# Reading a nanobody interface on a helical ESAT-6-like protein

## The two chains and the site

The target was an ESAT-6-like protein from an Anaerolineae bacterium, one of a family of small helical proteins. The binder was a nanobody, a single antibody domain that meets its target mainly through three loops, CDR1, CDR2 and CDR3. Its residues are numbered sequentially along the chain shown.

Target sequence: MSDEIRADYEQLEEIANQFAKEAEEIEQMIQKTHASYRELRDGGWLGRGADAFKAEMDDEVIPASGRFYQALREANRVTKEIISQVHQSEEEAASLFKKS

Starting nanobody: QVQLQESGGGLVQPGGSLRLSCAASGRILNIKDDSWFRQAPGKEREFVATAYVDSGFTFYADSVQGRFTVSRDNAKNTVYLQMNSLKPEDTAVYYCAIDIRLRKYSFEEYWGQGTQVTVSS

Folding the sequences together gives this model.
């Protein structure tokens, strides 16, 4: 007997919500990291160490964090699409039941 | 050599909107980011927003998150600050600043003259 994979709507909704929340948390982390960097920089931190840190922020940290943020946003969108597709399939199945 | 000129400031009622512009002129340079700062009378200058050129990512101070939007027109080397839902506490002189990369680990910072924003009924 072959079992069909059934989506657990509650679990899928929770996963979608988790991706959205994680994306928000990543954005907040990036914002806080940048704010802390601004305070150091605006507070007079200068020289080769400060310039090296800025280069690392601009070349590595900001771009990588942005890609991660976008990946979480895409995962949320895809999960919502899967939920929509499963709802459609269940509505079709429920319609068959009502006719029986 | 690079010069920055802010514009778009003025008097507006609470709840109103303003758009600030910051135009960079001079040699085409390797601009890394454009930032907005503000300074109210008797207070220290505070960060408002940053737009990164390469990544396109934007950053905002908590006090303006959701109300202000920073954007950049790379072809014109101009950064904009759209300020919506303005409050009296947004009253300040607004400055733009840019960072230009001279070498991998060497930057130079340029500042504009500032533009006054006054939010008052």
């Amino acid at each position: 007997m072959s079992d069909e994979i059934r989506a657990d709507y509650e679990q899928l909704e929770e996963i979608a919500n988790q991706f959205a929340k994680e994306a928000e948390e990543i954005e907040q982390m990036i914002q806080k990291t940048h704010a802390s960097y601004r305070e150091l920089r605006d507070g007079g931190w200068l020289g080769r160490g400060a310039d090296a840190f800025k280069a690392e922020m601009d070349d590595e940290v900001i771009p990588a964090s942005g890609r991660f943020y976008q990946a979480l946003r895409e995962a949320n969108r895809v999960t919502k699409e899967i939920i929509s597709q499963v709802h459609q399939s269940e509505e079709e199945a429920a319609s068959l039941f009502k006719k029986s | 050599q690079v010069q920055l000129q802010e514009s778009g400031g003025g008097l507006v009622q609470p709840g109103g909107s303003l758009r600030l512009s910051c135009a960079a002129s001079g040699r085409i340079l390797n601009i890394k980011d454009d930032s907005w700062f503000r300074q109210a009378p008797g207070k220290e200058r505070e960060f408002v927003a940053t737009a990164y050129v390469d990544s396109g990512f934007t950053f905002y101070a908590d006090s303006v998150q959701g109300r202000f939007t920073v954007s950049r027109d790379n072809a014109k080397n101009t950064v904009y600050l759209q300020m919506n839902s303005l409050k009296p506490e947004d009253t300040a002189v607004y400055y733009c600043a840019i960072d230009i990369r001279l070498r991998k680990y060497s930057f130079e910072e340029y500042w504009g003259q500032g533009t006054q924003v006054t939010v008052s009924s």

Structures and outcomes alike were computed, not measured: a model judged each mutation from the interface it predicted. Whether any of these designs really binds is unknown.

The site lay on helical parts of the target. One stretch, around Ile30 to Asp42, offered a mixture of nonpolar, polar and charged side chains. The other, around Asp51 to Gly66, carried small alanines, the acidic pair Asp58 and Asp59, and a nonpolar patch near Ile62.

In the starting model, CDR2 covered much of the first stretch. The binder's Tyr52, Phe57 and Phe59 lay against it and the nearby Ile62, while the backbone of binder Thr58 hydrogen-bonded to target Gln31. CDR3 supplied charge: binder Asp99 paired with target Arg41 and Lys54, Arg101 with Asp59, and Glu109 with Arg41. Binder Tyr105 and Phe107 sat by the alanines. In CDR1, Asp33 was close to target Asp58, two negative charges near each other. The framework residues Phe37 and Phe47 rested on target Arg38, and Phe47 also met His34.

Each round below altered the incumbent, the best design so far, and was compared with it.

## The edge of CDR1 and the alanine patch

The first round tested S35N. Ser35, at the end of CDR1, made only slight contact with target Arg38. The mutation was computed to be neutral, and the starting design remained the incumbent. Asn35 touched Arg38 as lightly as serine had. Elsewhere, binder Thr50 gained a hydrogen bond to target His34 and Glu109 a salt bridge with Arg38, but these brought no predicted net gain. The position probably sat too far out for this modest change in size to matter.

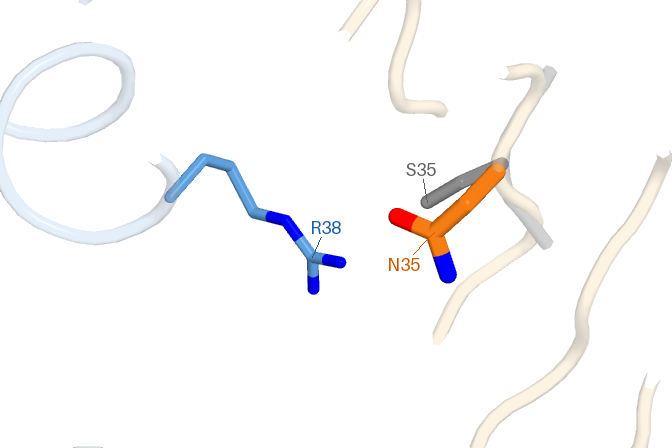
The S35N mutation beside target Arg38, with the old side chain in gray, the new one in orange and the target residue in blue. Here and below, any dashes link polar atoms that lie close in one sampled model; some don't hold up in repeat predictions, and the text doesn't count them.

The second round moved to CDR3 with Y105W. Tyr105 lay against target Ala52 and Ala55. Again the prediction showed no meaningful change, and the mutation was not carried forward. Trp105 kept its contact with Ala52 but lost the one with Ala55. Both residues are large aromatics, which may be why one stood in for the other at so little predicted cost.

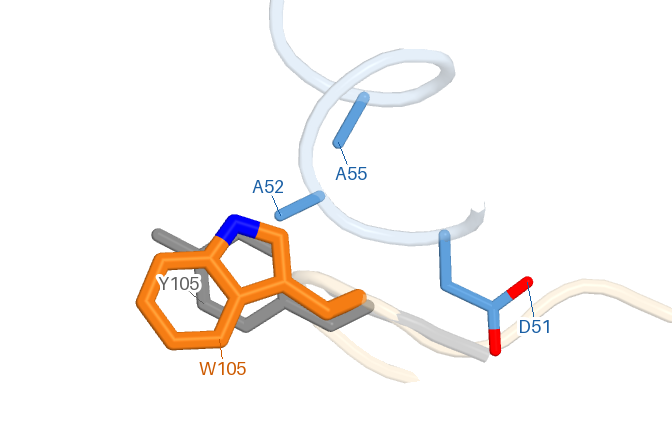
The Y105W mutation near target residues Asp51, Ala52 and Ala55.

## The CDR2 strand along the first helical stretch

Next came F59Q. Phe59 was among the most buried-looking CDR2 residues, touching target Ile30, Gln31, His34 and Ile62. The variant was computed to be about equal to the incumbent, which stayed in place. Gln59 kept contact with Ile30 and Gln31 and hydrogen-bonded to the backbone of target Glu27. The backbone bond from binder Thr58 to Gln31 disappeared, however. A new polar contact may have offset the lost aromatic surface.

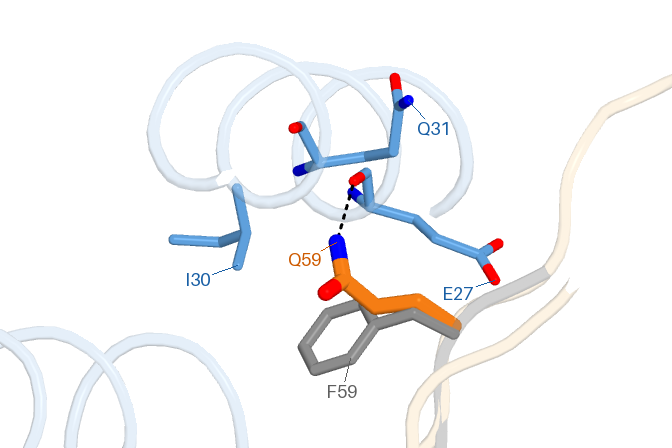
The F59Q mutation near target residues Glu27, Ile30 and Gln31, with the old binder laid onto the new pose.

The fourth round tried F57K. Phe57 reached target Ile30, Gly66 and Tyr69. The mutation was predicted to destabilize the complex, and the starting design was kept. The model settled on no clear placement for this variant, so its new contacts cannot be read. A plausible reason is that a charged lysine suited these largely nonpolar surroundings less well than phenylalanine.

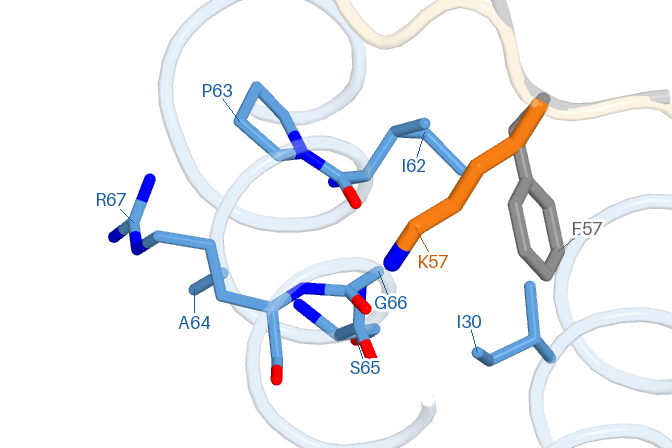
The F57K variant laid onto the earlier design's pose, near target residues Ile30, Ile62, Pro63, Ala64, Ser65, Gly66 and Arg67.

The fifth round tested T50R. Thr50, at the start of CDR2, only grazed target His34. The mutation was predicted to stabilize the complex, and the design carrying Arg50 became the incumbent. Arg50 formed a salt bridge with target Asp42, hydrogen-bonded to His34 and lay along Arg41, despite the like charge there. In exchange, binder Glu109 lost its salt bridge with Arg41 and Phe37 its contact with Arg38. The new pairing with an acidic residue likely outweighed those losses.

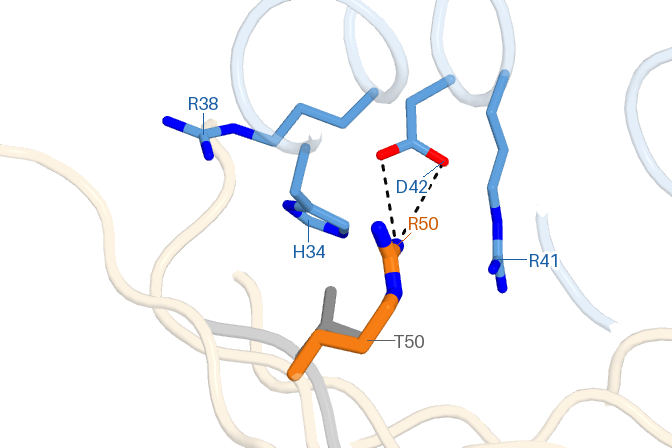
The T50R mutation near target residues His34, Arg38, Arg41 and Asp42.

With Arg50 in place, the sixth round tried Y52H. Tyr52 now lay against target His34, Asp58 and Ile62 and hydrogen-bonded to Arg41 and Asp58. The change was computed to be unfavorable, so Tyr52 was retained. His52 still met Asp58 and Ile62, touched Pro63 and hydrogen-bonded to the backbone of Asp58, but it no longer reached His34. Around it, Arg50 lost its packing against Arg41, and binder Asp33 exchanged its salt bridge with Arg41 for one with Lys54. Histidine's smaller side chain probably covered less of the site.

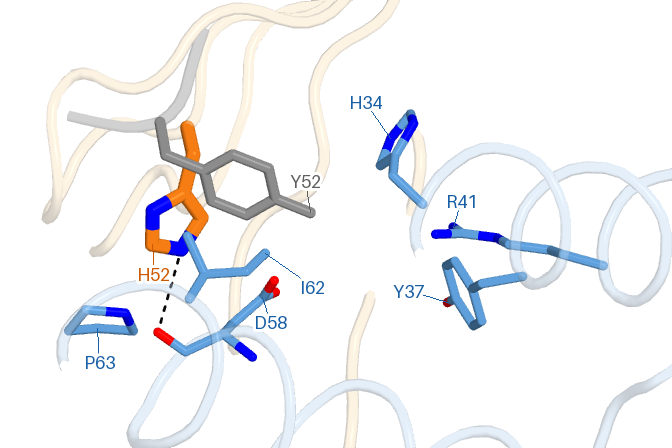
The Y52H mutation near target residues His34, Tyr37, Arg41, Asp58, Ile62 and Pro63.

The seventh round returned to position 59 with F59N. Phe59 still touched target Ile30, Gln31, His34 and Ile62. This mutation, too, was predicted to destabilize the complex and was set aside. Asn59 hydrogen-bonded to target Gln31 and Arg38, yet the packing against Ile30 and Ile62 was gone. Arg50 lost its hydrogen bond to His34, and Tyr52 its contact with the same residue. Asparagine is small and polar, so its new hydrogen bonds probably did not repay the lost nonpolar surface.

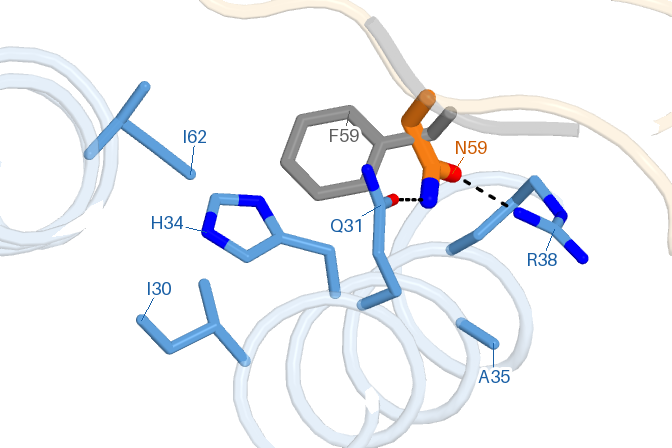
The F59N mutation near target residues Ile30, Gln31, His34, Ala35, Arg38 and Ile62.

## CDR3 and the acidic pair

The eighth round tested R101Y. Arg101 formed a salt bridge with target Asp59. The substitution was computed to be strongly unfavorable, and the incumbent was unchanged. No clear placement emerged for the variant, so there were no dependable new contacts to compare. Tyrosine carries no positive charge to pair with Asp59, which is the likeliest reason for the large predicted penalty.

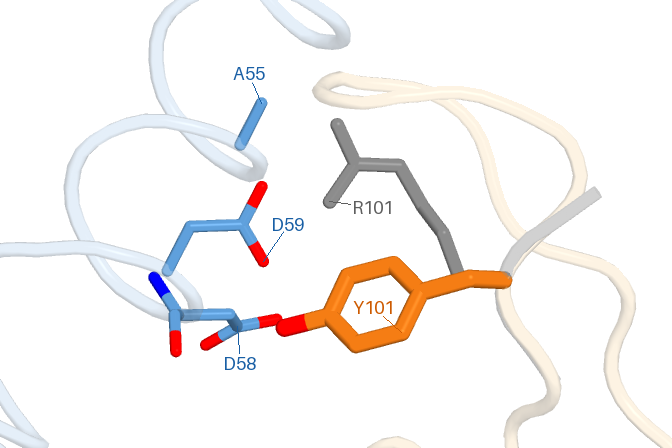
The R101Y variant laid onto the earlier design's pose, near target residues Ala55, Asp58 and Asp59.

The ninth round tried D99N. Asp99 held a salt bridge with target Lys54 but also sat near Asp58, which has the same charge. The mutation was predicted to stabilize the complex, and Asn99 joined Arg50 in a new incumbent. Asn99 hydrogen-bonded to Asp58. Elsewhere, binder Lys32 came to rest on Asp59, and binder Asp54 met Pro63 and paired with Arg67, while Tyr105 and Phe107 lost contact with Ala55. Removing a negative charge beside Asp58 probably relieved repulsion, at the price of the bridge to Lys54.

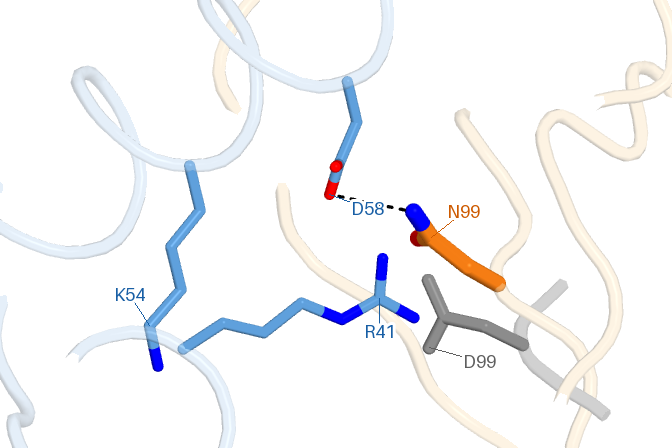
The D99N mutation near target residues Arg41, Lys54 and Asp58.

## CDR2 around the first helical stretch and Asp58

Position 59 was altered once more in F59I, replacing the phenylalanine that touched target Ile30, Gln31, His34 and Ile62. The result was computed to be unfavorable, and Phe59 stayed. Ile59 kept only the contact with His34. The backbone bond from Thr58 to Gln31 and the hydrogen bond from Asn99 to Asp58 were also lost. Isoleucine is nonpolar but smaller than phenylalanine and not aromatic, so it likely covered too little of the surface.

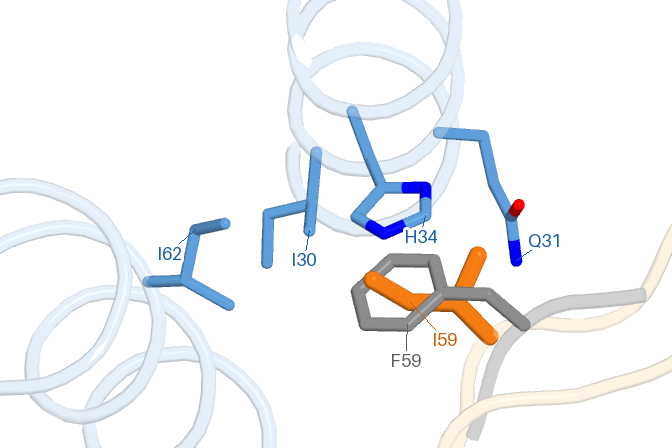
The F59I mutation near target residues Ile30, Gln31, His34 and Ile62.

The eleventh round tested R50K. Arg50 bridged to target Asp42, hydrogen-bonded to His34 and lay against Arg41. The swap was predicted to destabilize the complex severely, and Arg50 was kept. The model gave no clear placement for the lysine variant. Since lysine is also positively charged, charge alone evidently did not satisfy the model here. Arginine's larger, more polar head group may have been better suited to several neighbors at once.

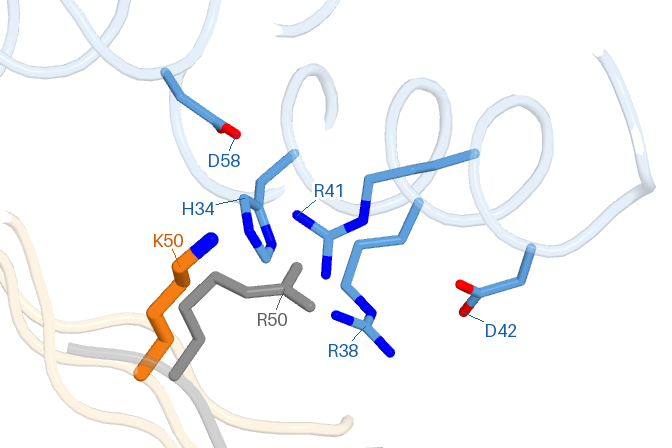
The R50K mutation near target residues His34, Arg38, Arg41, Asp42 and Asp58.

Y52L followed. Tyr52 lay against target His34, Asp58, Ile62 and Pro63 and hydrogen-bonded to Asp58. Leucine at this position was computed to be unfavorable, and the incumbent stood. Leu52 touched only Ile62, and binder Asp54 and Ser55 both lost contact with Pro63. Leucine is nonpolar and cannot hydrogen-bond through its side chain, so it probably served the Ile62 side of the site but not Asp58.

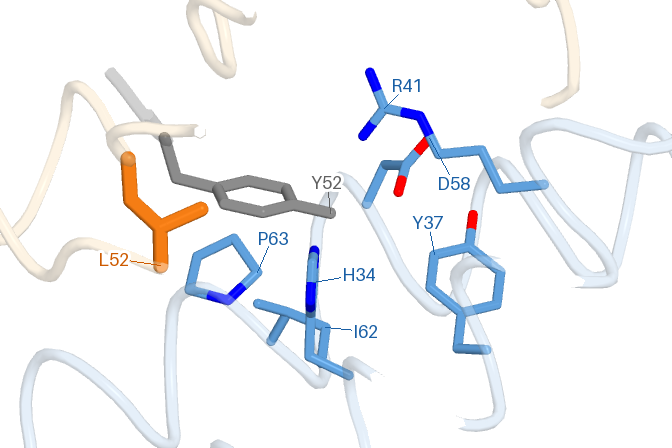
The Y52L mutation near target residues His34, Tyr37, Arg41, Asp58, Ile62 and Pro63.

## The CDR3 tip and the start of CDR2

The thirteenth round tried S106R, in CDR3 between Tyr105 and Phe107. Ser106 made only faint contact with target Ala55. The mutation was predicted to destabilize the complex and was not adopted. Arg106 found no steady contact with the target. The contacts do not explain the loss beyond showing that the added charge gained no partner.

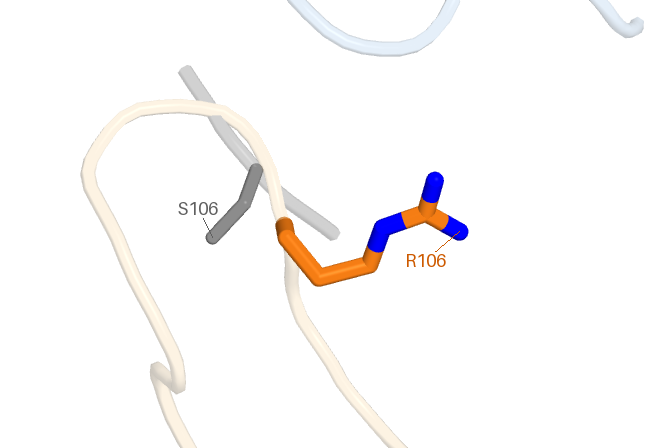
The S106R mutation, with no target residue close enough to be drawn.

In the next round, R50V replaced the arginine that engaged target His34, Arg41 and Asp42. It was computed to be strongly unfavorable, so Arg50 survived again. Val50 barely reached His34, and the binder shifted on the target. Tyr52 gained a hydrogen bond to His34 and Asp33 paired with Lys54 instead of Arg41, while Lys32 lost Asp59 and Phe37 lost Asp42. A small nonpolar side chain could not pair with Asp42, which probably accounts for much of the predicted cost.

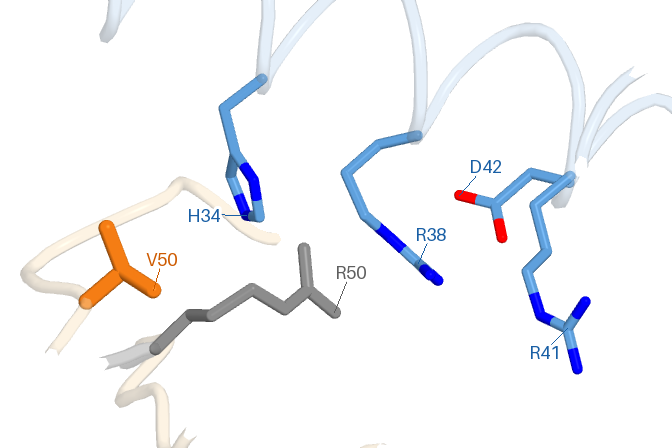
The R50V mutation near target residues His34, Arg38, Arg41 and Asp42.

The fifteenth round tested Y52R, where tyrosine touched target His34, Asp58, Ile62 and Pro63 and hydrogen-bonded to Asp58. The model predicted a large destabilization, and Tyr52 remained. The binder took up a different pose, in which Arg52 formed salt bridges with target Glu24 and Glu27. Its positive charge may have favored these acidic residues, but that pairing did not make up for leaving the original arrangement.

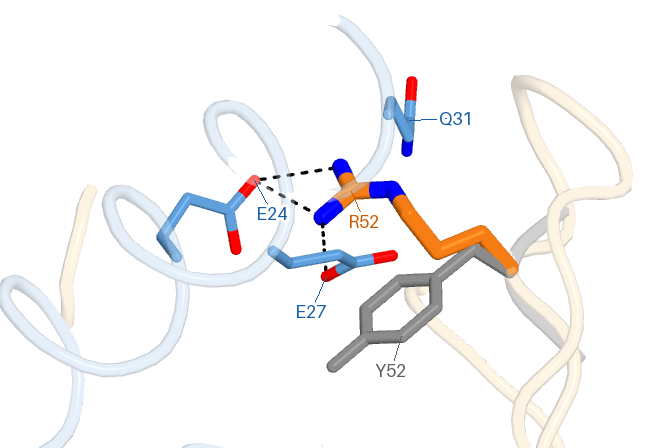
The Y52R mutation near target residues Glu24, Glu27 and Gln31, with the old binder laid onto the new pose.

R50T then restored the starting design's threonine in place of the arginine bound to His34 and Asp42, now with Asn99 present. It was predicted to destabilize the complex, and the incumbent held. Thr50 made only light contact with target His34 and Arg38. Tyr52 exchanged its hydrogen bond to Asp58 for one to His34, and Lys32 lost Asp59. Threonine is polar but short and uncharged, so the loss of the Asp42 salt bridge is the likely cause.

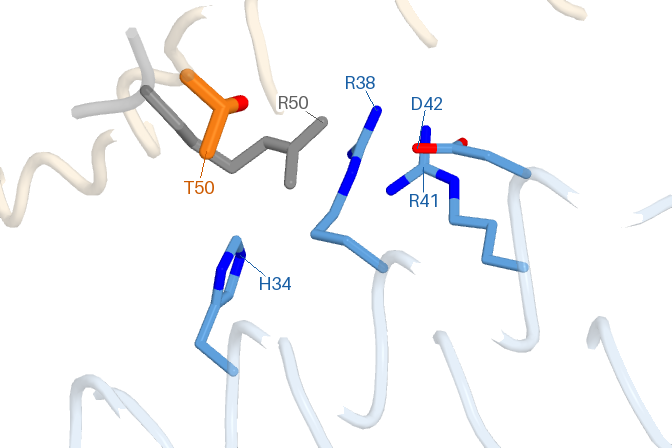
The R50T mutation near target residues His34, Arg38, Arg41 and Asp42.

## Arg101 in CDR3 and Phe57 in CDR2

The seventeenth round tried R101E. Arg101 bridged to target Asp59 and lay against both Asp59 and Ala55. The charge reversal was computed to be strongly unfavorable and was rejected. The binder adopted a different pose, with Glu101 hydrogen-bonded to target Gln28. A negative side chain would have faced Asp59 with like charge, a probable reason for the original arrangement being abandoned.

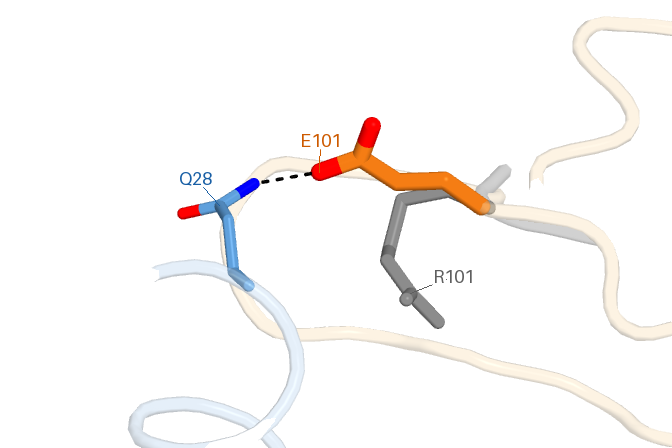
The R101E mutation near target Gln28, with the old binder laid onto the new pose.

The eighteenth round tested F57P. Phe57 lay against target Ile30, Gly66 and Tyr69. The mutation was predicted to stabilize the complex, and Pro57 was carried forward with Arg50 and Asn99. Pro57 touched Ile62 and Gly66. Nearby, binder Asp54 lost its contacts with Pro63 and Arg67, and Ser55 lost Pro63. The contact list therefore does not explain the gain, though proline did keep the position nonpolar.

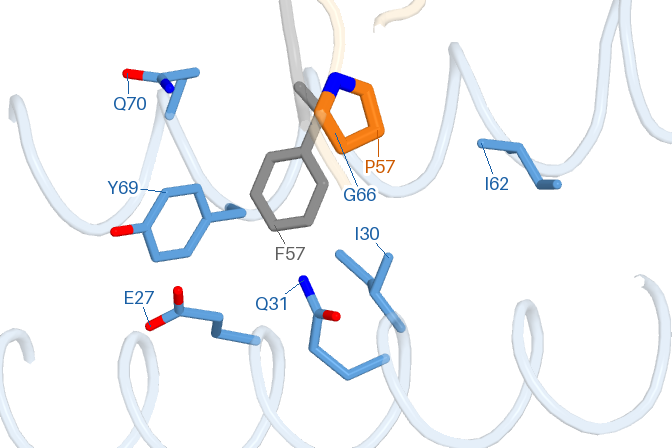
The F57P mutation near target residues Glu27, Ile30, Gln31, Ile62, Gly66, Tyr69 and Gln70.

## The final design and what this target wants

The best design overall carried T50R, D99N and F57P, and was predicted to be far better than the starting nanobody. Confidence in its modelled interface was moderate.

Final nanobody: QVQLQESGGGLVQPGGSLRLSCAASGRILNIKDDSWFRQAPGKEREFVARAYVDSGPTFYADSVQGRFTVSRDNAKNTVYLQMNSLKPEDTAVYYCAINIRLRKYSFEEYWGQGTQVTVSS

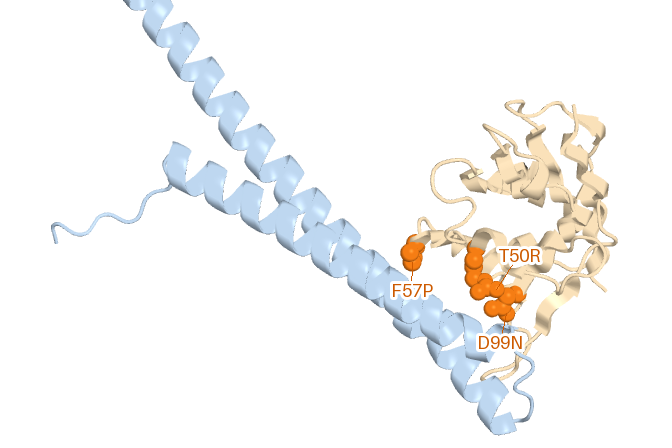
The whole final complex, with the target in pale blue, the binder in pale orange and the side chains that differ from the start as orange spheres.

The predictions favor a binder that matches its charges to this site closely. At position 50, they favor arginine, which met target His34, Arg41 and Asp42. Lysine, valine and threonine all fared worse there, so neither positive charge alone nor polarity alone was enough. At position 101, they favor arginine facing Asp59; tyrosine and glutamate both carried large predicted penalties. At position 99, near Asp58, neutral asparagine was preferred to aspartate, the only alternative compared.

CDR2 also needs well-fitted surface. Tyr52 combined an aromatic ring with a hydrogen bond to Asp58, and histidine, leucine and arginine were all predicted to be poorer. Phe59 spanned Ile30, Gln31, His34 and Ile62. Asparagine and isoleucine were unfavorable there, although glutamine matched phenylalanine in the starting design, before Arg50 was present. At position 57, the predictions favor a nonpolar residue: proline improved on phenylalanine and lysine was worse, though these were tested in different backgrounds and the reason for proline's advantage is unclear.

Some positions appeared less demanding. Asparagine for Ser35 and tryptophan for Tyr105 made little predicted difference, while arginine at 106 was unfavorable without an evident partner. Other contacts in the final model, including those of binder Asp33, Phe47, Phe107 and Glu109, were never tested by mutation, so their importance remains open.

In sum, the predictions favor positive charge where Asp42 and Asp59 can receive it, provided the side chain is arginine, and broad aromatic contact at positions 52 and 59. They advise against placing negative charge beside Asp58 or Asp59, and against adding a charge that has no partner on the target.